Side-chain changes in a nanobody against Arm9

A methionine on a helix of the target, Arm9, marked the site examined here. Together with an isoleucine and a valine, it offered a nonpolar surface among several acidic residues. The binder was a 117-residue nanobody (VHH). All structures and binding outcomes below came from computational prediction, and none was measured experimentally.

Target sequence: MSEFMLTDLTAILRECAGEDDNSALQGDILDVAFDRLGYDSIALMETAGRIQIQYGVPLADDVVVLANTPRELLELVNRSIVDNR

Starting nanobody: QLQLVESGGGLVQAGGSMRLSCAASGFTDNDLVGWHRQAPGKQRELVAKIIKDLTAYDDSVKGRFTISRDNTKNTVYLQMNSLKVEDTAVYYCAAIRKVGGGYEEYWGQGTQVTVSS

Predicted structure:
């Protein structure tokens, strides 16, 4: 069963936001707020849309309001994967 | 084009309260509306956001600030309680709207909040 992991999230963030070589996605980022990582609400909405398509899960735009950190987003996505099996 | 006008800023003593208003020419249910602030010498930061009835806050303001909306008045509010000197900033209303295949972002002109000790 595939599980959505931090490495999956960072790959999508880099694709959607056009991250440069000096990415803030290095190190322990699980509890760092997305705005401190350099990702605004548009980037998060695009990321949620990509996840929805790639994993076949329903992610409403309002879910991104609830996830301020990578950990919170991973939890919401993985709950949706389980709930939609 | 969506127009946003902030009001309600001013001078307030630490520990005090203030309510900011963001009046819009017209919000939709799917607009993500946020309050941002920029303190002198710092980058602009998100303070609170609301879409439909869902809200989120920066950790620095949780329990002190409340974002809300009144759809009948096309207005989003920021109630700020227990204000601290470090809350001093220009406060901006912003909205993100999905249009066609992308997003549009709209900003107000800002309103100054000064918290004195």
């Amino acid at each position: 069963m595939s599980e959505f992991m931090l490495t999956d999230l960072t790959a999508i963030l880099r694709e959607c936001a056009g991250e440069d070589d000096n990415s803030a996605l290095q190190g322990d980022i699980l509890d760092v707020a997305f705005d401190r990582l350099g990702y605004d609400s548009i980037a998060l909405m695009e990321t949620a849309g990509r996840i929805q398509i790639q994993y076949g899960v329903p992610l409403a735009d309002d879910v991104v309001v609830l996830a301020n950190t990578p950990r919170e987003l991973l939890e919401l996505v993985n709950r949706s994967i389980v709930d939609n099996r | 084009q969506l127009q946003l006008v902030e009001s309600g800023g001013g001078l307030v003593q630490a520990g005090g309260s203030m309510r900011l208003s963001c009046a819009a020419s017209g919000f939709t249910d799917n607009d993500l509306v946020g309050w941002h602030r920029q303190a002198p010498g710092k980058q602009r930061e998100l303070v609170a956001k609301i879409i439909k009835d869902l809200t989120a806050y920066d950790d620095s303001v949780k329990g002190r600030f409340t974002i809300s909306r009144d759809n009948t008045k096309n207005t989003v509010y920021l109630q700020m309680n227990s204000l601290k000197v470090e809350d001093t900033a220009v406060y901006y209303c912003a909205a993100i709207r999905k249009v066609g295949g992308g997003y549009e972002e709209y900003w107000g002109q800002g309103t100054q909040v000064t918290v004195s000790s």

Numbering is sequential along each chain and follows no antibody scheme. In the starting design, the first running best, CDR2 lay against target Asp62 and Val65, while CDR3 covered target Ser41, Ile42 and Met45.

Round 1. L32K put a charge in CDR1, where binder Leu32 had grazed target Ser41, Met45 and Val65. The variant ranked far lower than the start. It had no reliable pose, possibly because lysine is costly to bury beside nonpolar side chains.

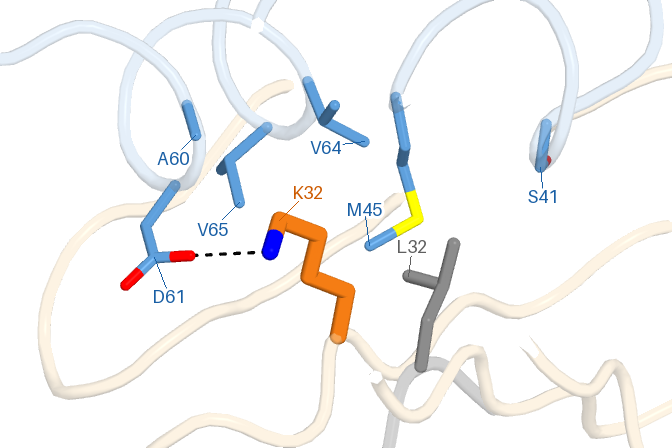
L32K near target Ser41, Met45 and Val65, with the old side chain gray, the new one orange and target residues blue. Only one of the repeated predictions is pictured each time, with dashes for its possible hydrogen bonds; the description keeps to bonds found in a majority of the models.

Round 2. I96L and E105Q altered CDR3, where Ile96 had rested on target Ser41 and Ile42, and Glu105 on Ile42. Together they were expected to reduce affinity. The binder could not be placed with confidence, and neither mutation could be singled out.

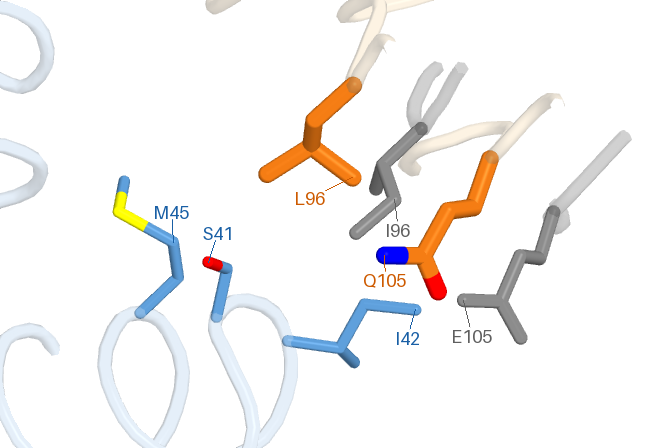
I96L and E105Q beside target Ser41, Ile42 and Met45.

Round 3. K49F replaced a CDR2 lysine lying against target Val65, and I96K replaced the isoleucine on target Ser41 and Ile42. The pair was predicted to destabilize the complex greatly. No dependable pose emerged; a charge facing Ile42 or a bulky ring at binder position 49 may have fitted poorly.

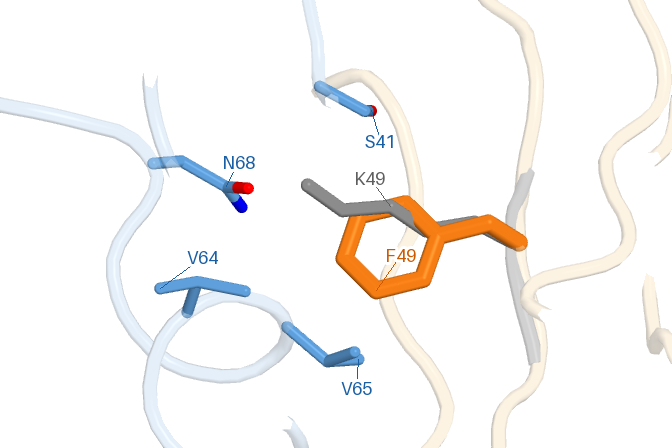
K49F, overlaid on the earlier design's pose, with target Ser41, Val64, Val65 and Asn68.

Round 4. T55I changed a CDR2 threonine that brushed target Val65, while Y103V removed a CDR3 ring from target Ile42 and Met45. This design ranked lower. Its placement was uncertain, though valine may have been too short to stand in for the ring.

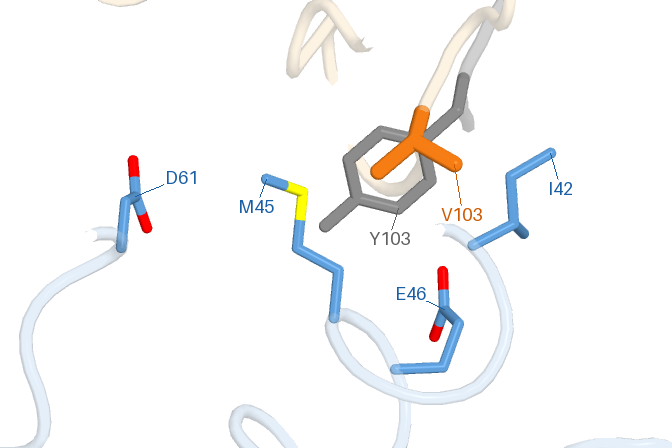
Y103V with target Ile42, Met45, Glu46 and Asp61.

Round 5. L32I reshaped the leucine that lightly met target Ser41, Met45 and Val65. Affinity was expected to fall, and the start remained the running best. No clear pose was obtained, but the similar chemistry of the two residues suggested that shape mattered here.

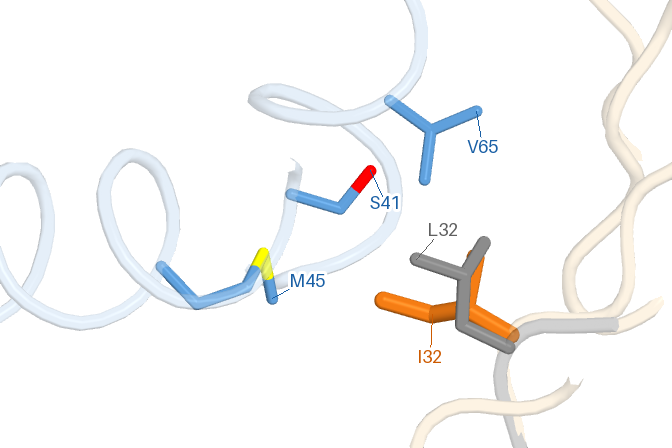
L32I near target Ser41, Met45 and Val65.

Round 6. A56M lengthened a CDR2 residue on target Val65, and Y103F took the hydroxyl off the ring on target Ile42 and Met45. The pair was predicted to stabilize the complex, and both entered the running best. Met56 reached target Asn68, while Phe103 kept the ring's contacts. Elsewhere, binder Leu46 met target Asp35, Lys49 gained a hydrogen bond to target Ser41, and Lys98 formed a salt bridge with target Asp61. The binder seemed to have settled differently, although neither mutation alone could be credited.

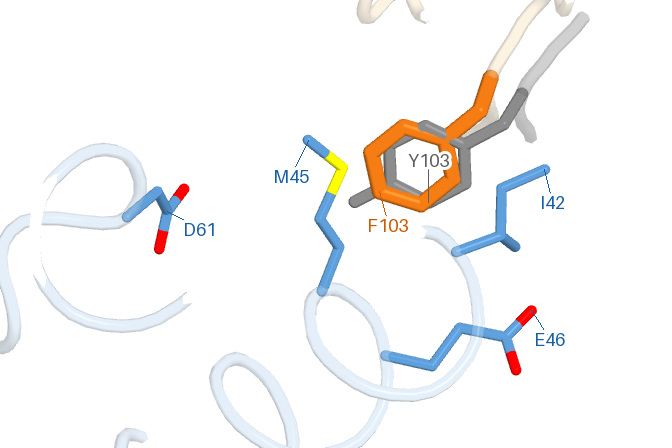
Y103F beside target Ile42, Met45, Glu46 and Asp61.

Round 7. L54V shortened a CDR2 leucine touching target Leu66, and K98S removed the CDR3 lysine paired with target Asp61. A large reduction in affinity was expected. The pose was unresolved, but both shorter side chains may have fallen out of reach of their partners.

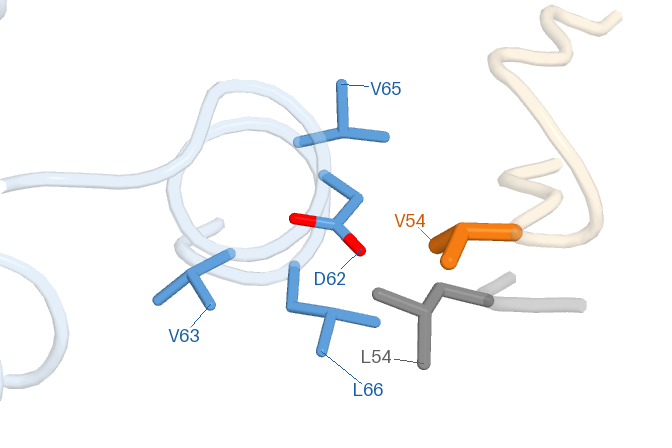
L54V with target Asp62, Val63, Val65 and Leu66.

Round 8. I96V trimmed one carbon from a side chain then touching target Ser41, Ile42 and Met45. It ranked lower than the running best. Val96 kept Ile42 and Met45 but lost Ser41, which may have loosened the packing in this background.

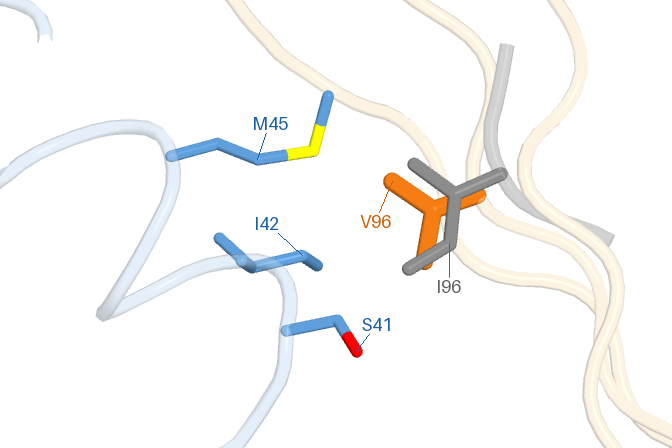
I96V against target Ser41, Ile42 and Met45.

Round 9. K98R exchanged the lysine bridging to target Asp61 for another basic residue. The mutation was expected to enhance affinity and was carried forward. Arg98 retained the salt bridge, and its longer reach and broad guanidinium group probably suited the carboxylate better.

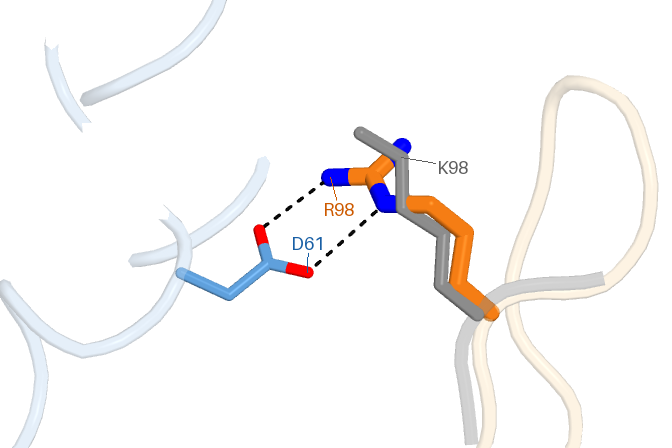
K98R opposite target Asp61.

Round 10. R98Q neutralized the partner of target Asp61, and E105L replaced a glutamate that lay on target Ile42, near the like charge of target Asp40. The design ranked far lower and gave no trustworthy pose. Losing the salt bridge plausibly outweighed any relief from repulsion, though the effects were not separated.

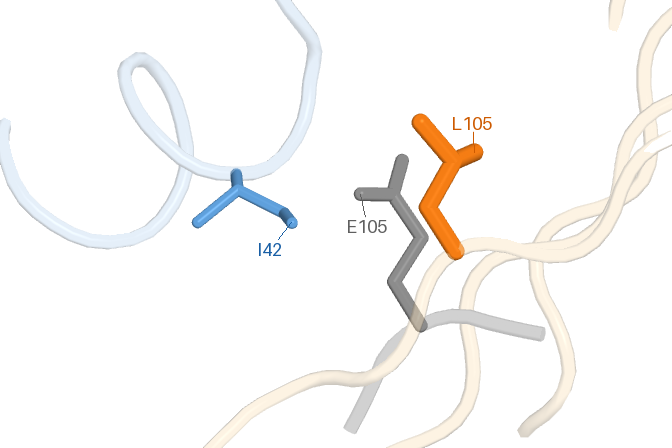
E105L next to target Ile42.

Round 11. I51V shortened a CDR2 residue spanning target Asp61, Asp62 and Val65, while F103H changed the ring on target Ile42 and Met45. These mutations were predicted to destabilize the complex. Val51 lost Asp61; His103 stayed on Met45 and hydrogen-bonded to Asp61, but left Ile42. The new bond apparently did not repay the lost packing.

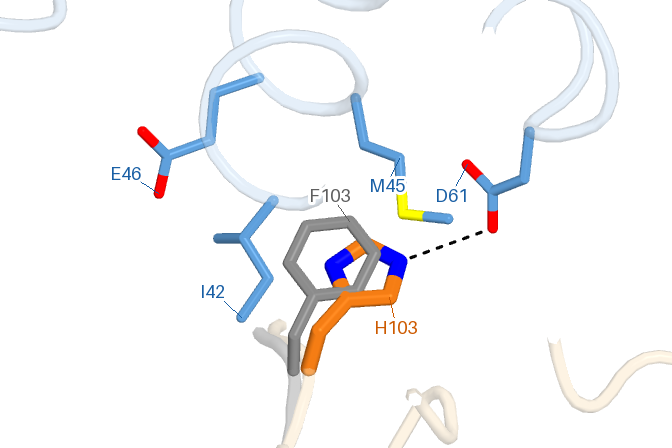
F103H with target Ile42, Met45, Glu46 and Asp61.

Round 12. M56A and F103Y restored two starting residues, where Met56 had touched target Val65 and Asn68, and Phe103 target Ile42 and Met45. The reversal was expected to reduce affinity sharply. Ala56 only skimmed Val65, Tyr103 kept the ring's packing and added a hydrogen bond to target Asp61, and binder Lys49 lost its bond to target Ser41. This supported the idea that Met56, Phe103 or both helped seat the wider interface.

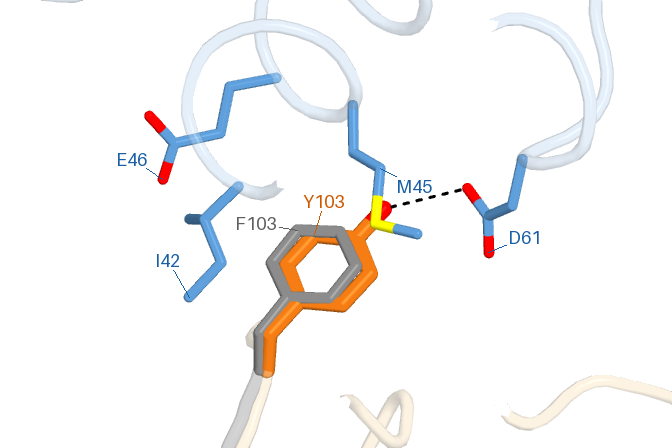
F103Y near target Ile42, Met45, Glu46 and Asp61.

Round 13. I51N made the residue on target Asp61, Asp62 and Val65 polar, and D58W replaced a CDR2 aspartate that by then formed a salt bridge with target Arg36. The variant ranked far below the running best. No pose was credible, but the loss of nonpolar packing, of the charge pair or of both could account for the drop.

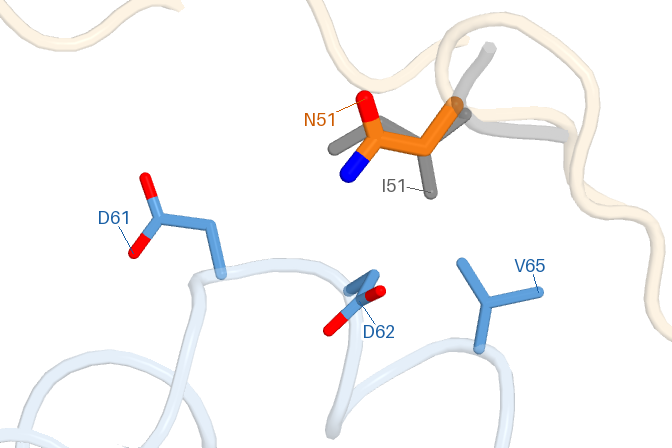
I51N beside target Asp61, Asp62 and Val65.

Round 14. R98H substituted histidine for the arginine paired with target Asp61. The prediction was a less stable complex. His98 still touched Asp61 but made no salt bridge, probably because histidine is shorter and mostly uncharged at neutral pH.

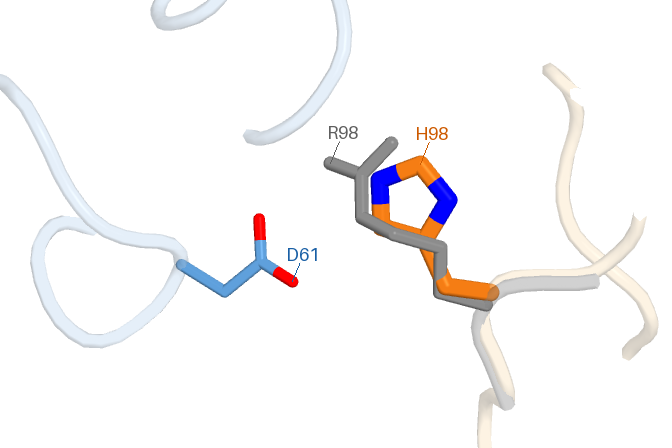
R98H facing target Asp61.

Round 15. M56S put a small polar residue where methionine had met target Val65 and Asn68, and F103Y added a hydroxyl to the ring on target Ile42 and Met45. Expected affinity was much reduced. Ser56 touched target Leu66 and hydrogen-bonded to its backbone and to Asn68, and Tyr103 kept the ring's contacts, but binder Lys49 again lost its bond to target Ser41. The serine's bonds may have offered little over those it could make with water.

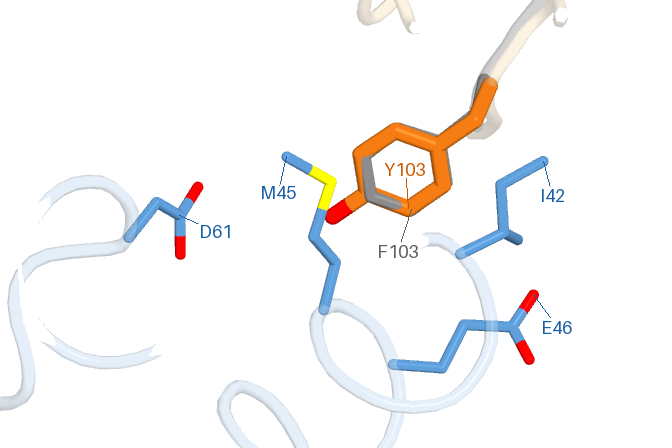
F103Y alongside target Ile42, Met45, Glu46 and Asp61.

Round 16. L32H changed the CDR1 leucine, which now nestled against target Met45 and Val64. It was predicted to destabilize the complex strongly. His32 kept Met45 and hydrogen-bonded to target Ser41 but lost Val64. With the lysine and isoleucine results, this suggested a preference for both the nonpolar character and the shape of leucine.

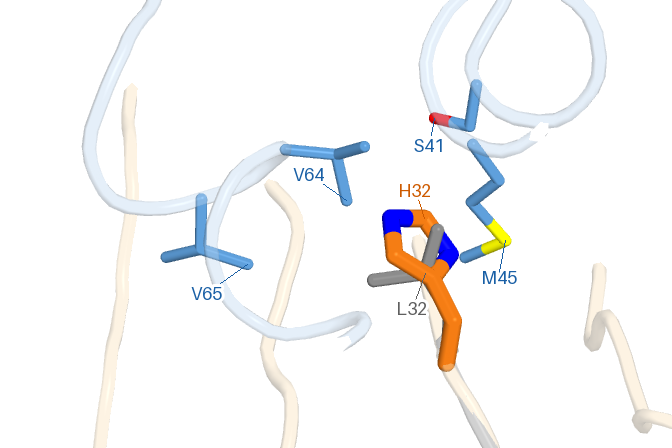
L32H among target Ser41, Met45, Val64 and Val65.

Round 17. I96V shortened the isoleucine on target Ser41 and Ile42, and G100L added a side chain at a CDR3 position with no consistent target contact. The design ranked higher and became the running best. Val96 lay on target Ile42 and Met45, while Leu100 found no lasting partner, so the contacts did not explain the gain. Because I96V alone had ranked lower in round 8, the difference may have come from Leu100 influencing the loop or from the Arg98 acquired since.

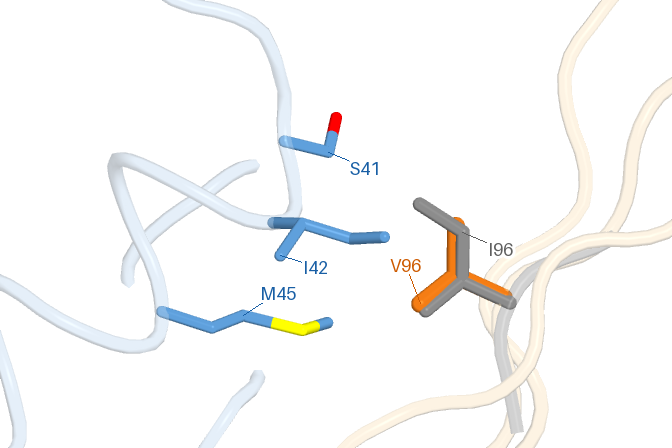
I96V with target Ser41, Ile42 and Met45.

Round 18. M56S and F103Y were applied to the new background, replacing the methionine on target Val65 and Asn68 and the phenylalanine on target Ile42 and Met45. The result ranked far lower. Ser56 touched Val65 and hydrogen-bonded to Asn68, while Tyr103 added contact with target Glu46 and a hydrogen bond to target Asp61. The bond from binder Lys49 to target Ser41 disappeared once more, suggesting that the pair disturbed how the binder sat.

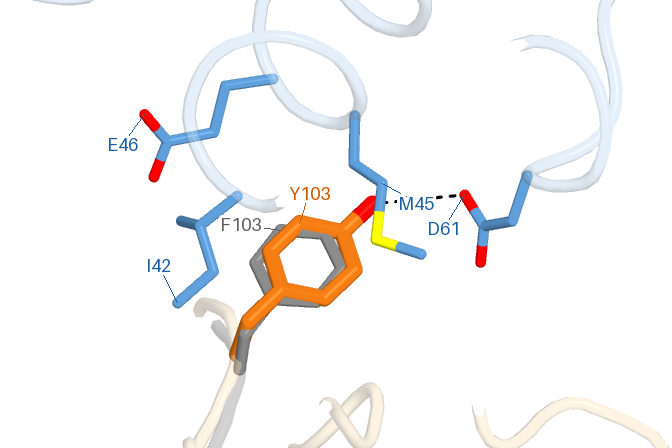
F103Y and target Ile42, Met45, Glu46 and Asp61.

The best design overall came from round 17 and carried A56M, I96V, K98R, G100L and Y103F. It ranked far higher than the start, and its interface was predicted with moderate confidence.

Final nanobody: QLQLVESGGGLVQAGGSMRLSCAASGFTDNDLVGWHRQAPGKQRELVAKIIKDLTMYDDSVKGRFTISRDNTKNTVYLQMNSLKVEDTAVYYCAAVRRVLGGFEEYWGQGTQVTVSS

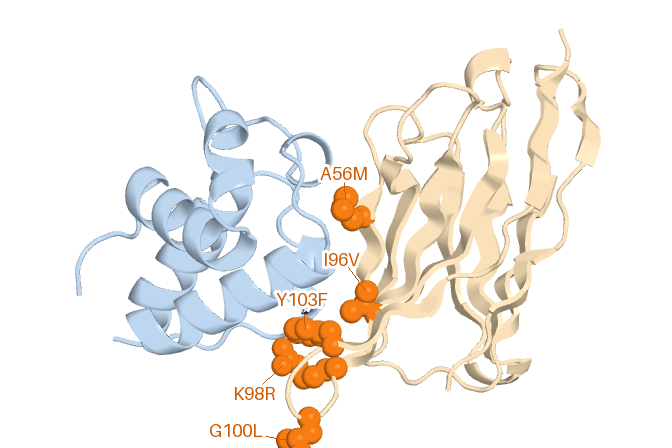
The final complex, with the target pale blue, the binder pale orange and side chains that differ from the start as orange spheres.

The predictions favored nonpolar cover for target Ile42, Met45 and Val64, supplied by binder Leu32, Phe103 and a branched aliphatic residue at position 96, where valine ranked higher only alongside Leu100 and Arg98. Around target Val65, they favored the aliphatic Ile51 and Leu54 and the long Met56, which extended to target Asn68. The evidence for these three positions and for Phe103 came only from paired mutations.

Around this core, the favored binder offered a positive side chain at position 98 to target Asp61, with arginine ahead of lysine and histidine. It also paired its Glu45 and Asp58 with target Arg36, and used Lys49 to hydrogen-bond to target Ser41 and the Val64 backbone. The predictions disfavored designs that put charged or polar residues on the nonpolar patch, removed the charge at position 98, or gained hydrogen bonds at the expense of existing packing or the Lys49 bond to Ser41.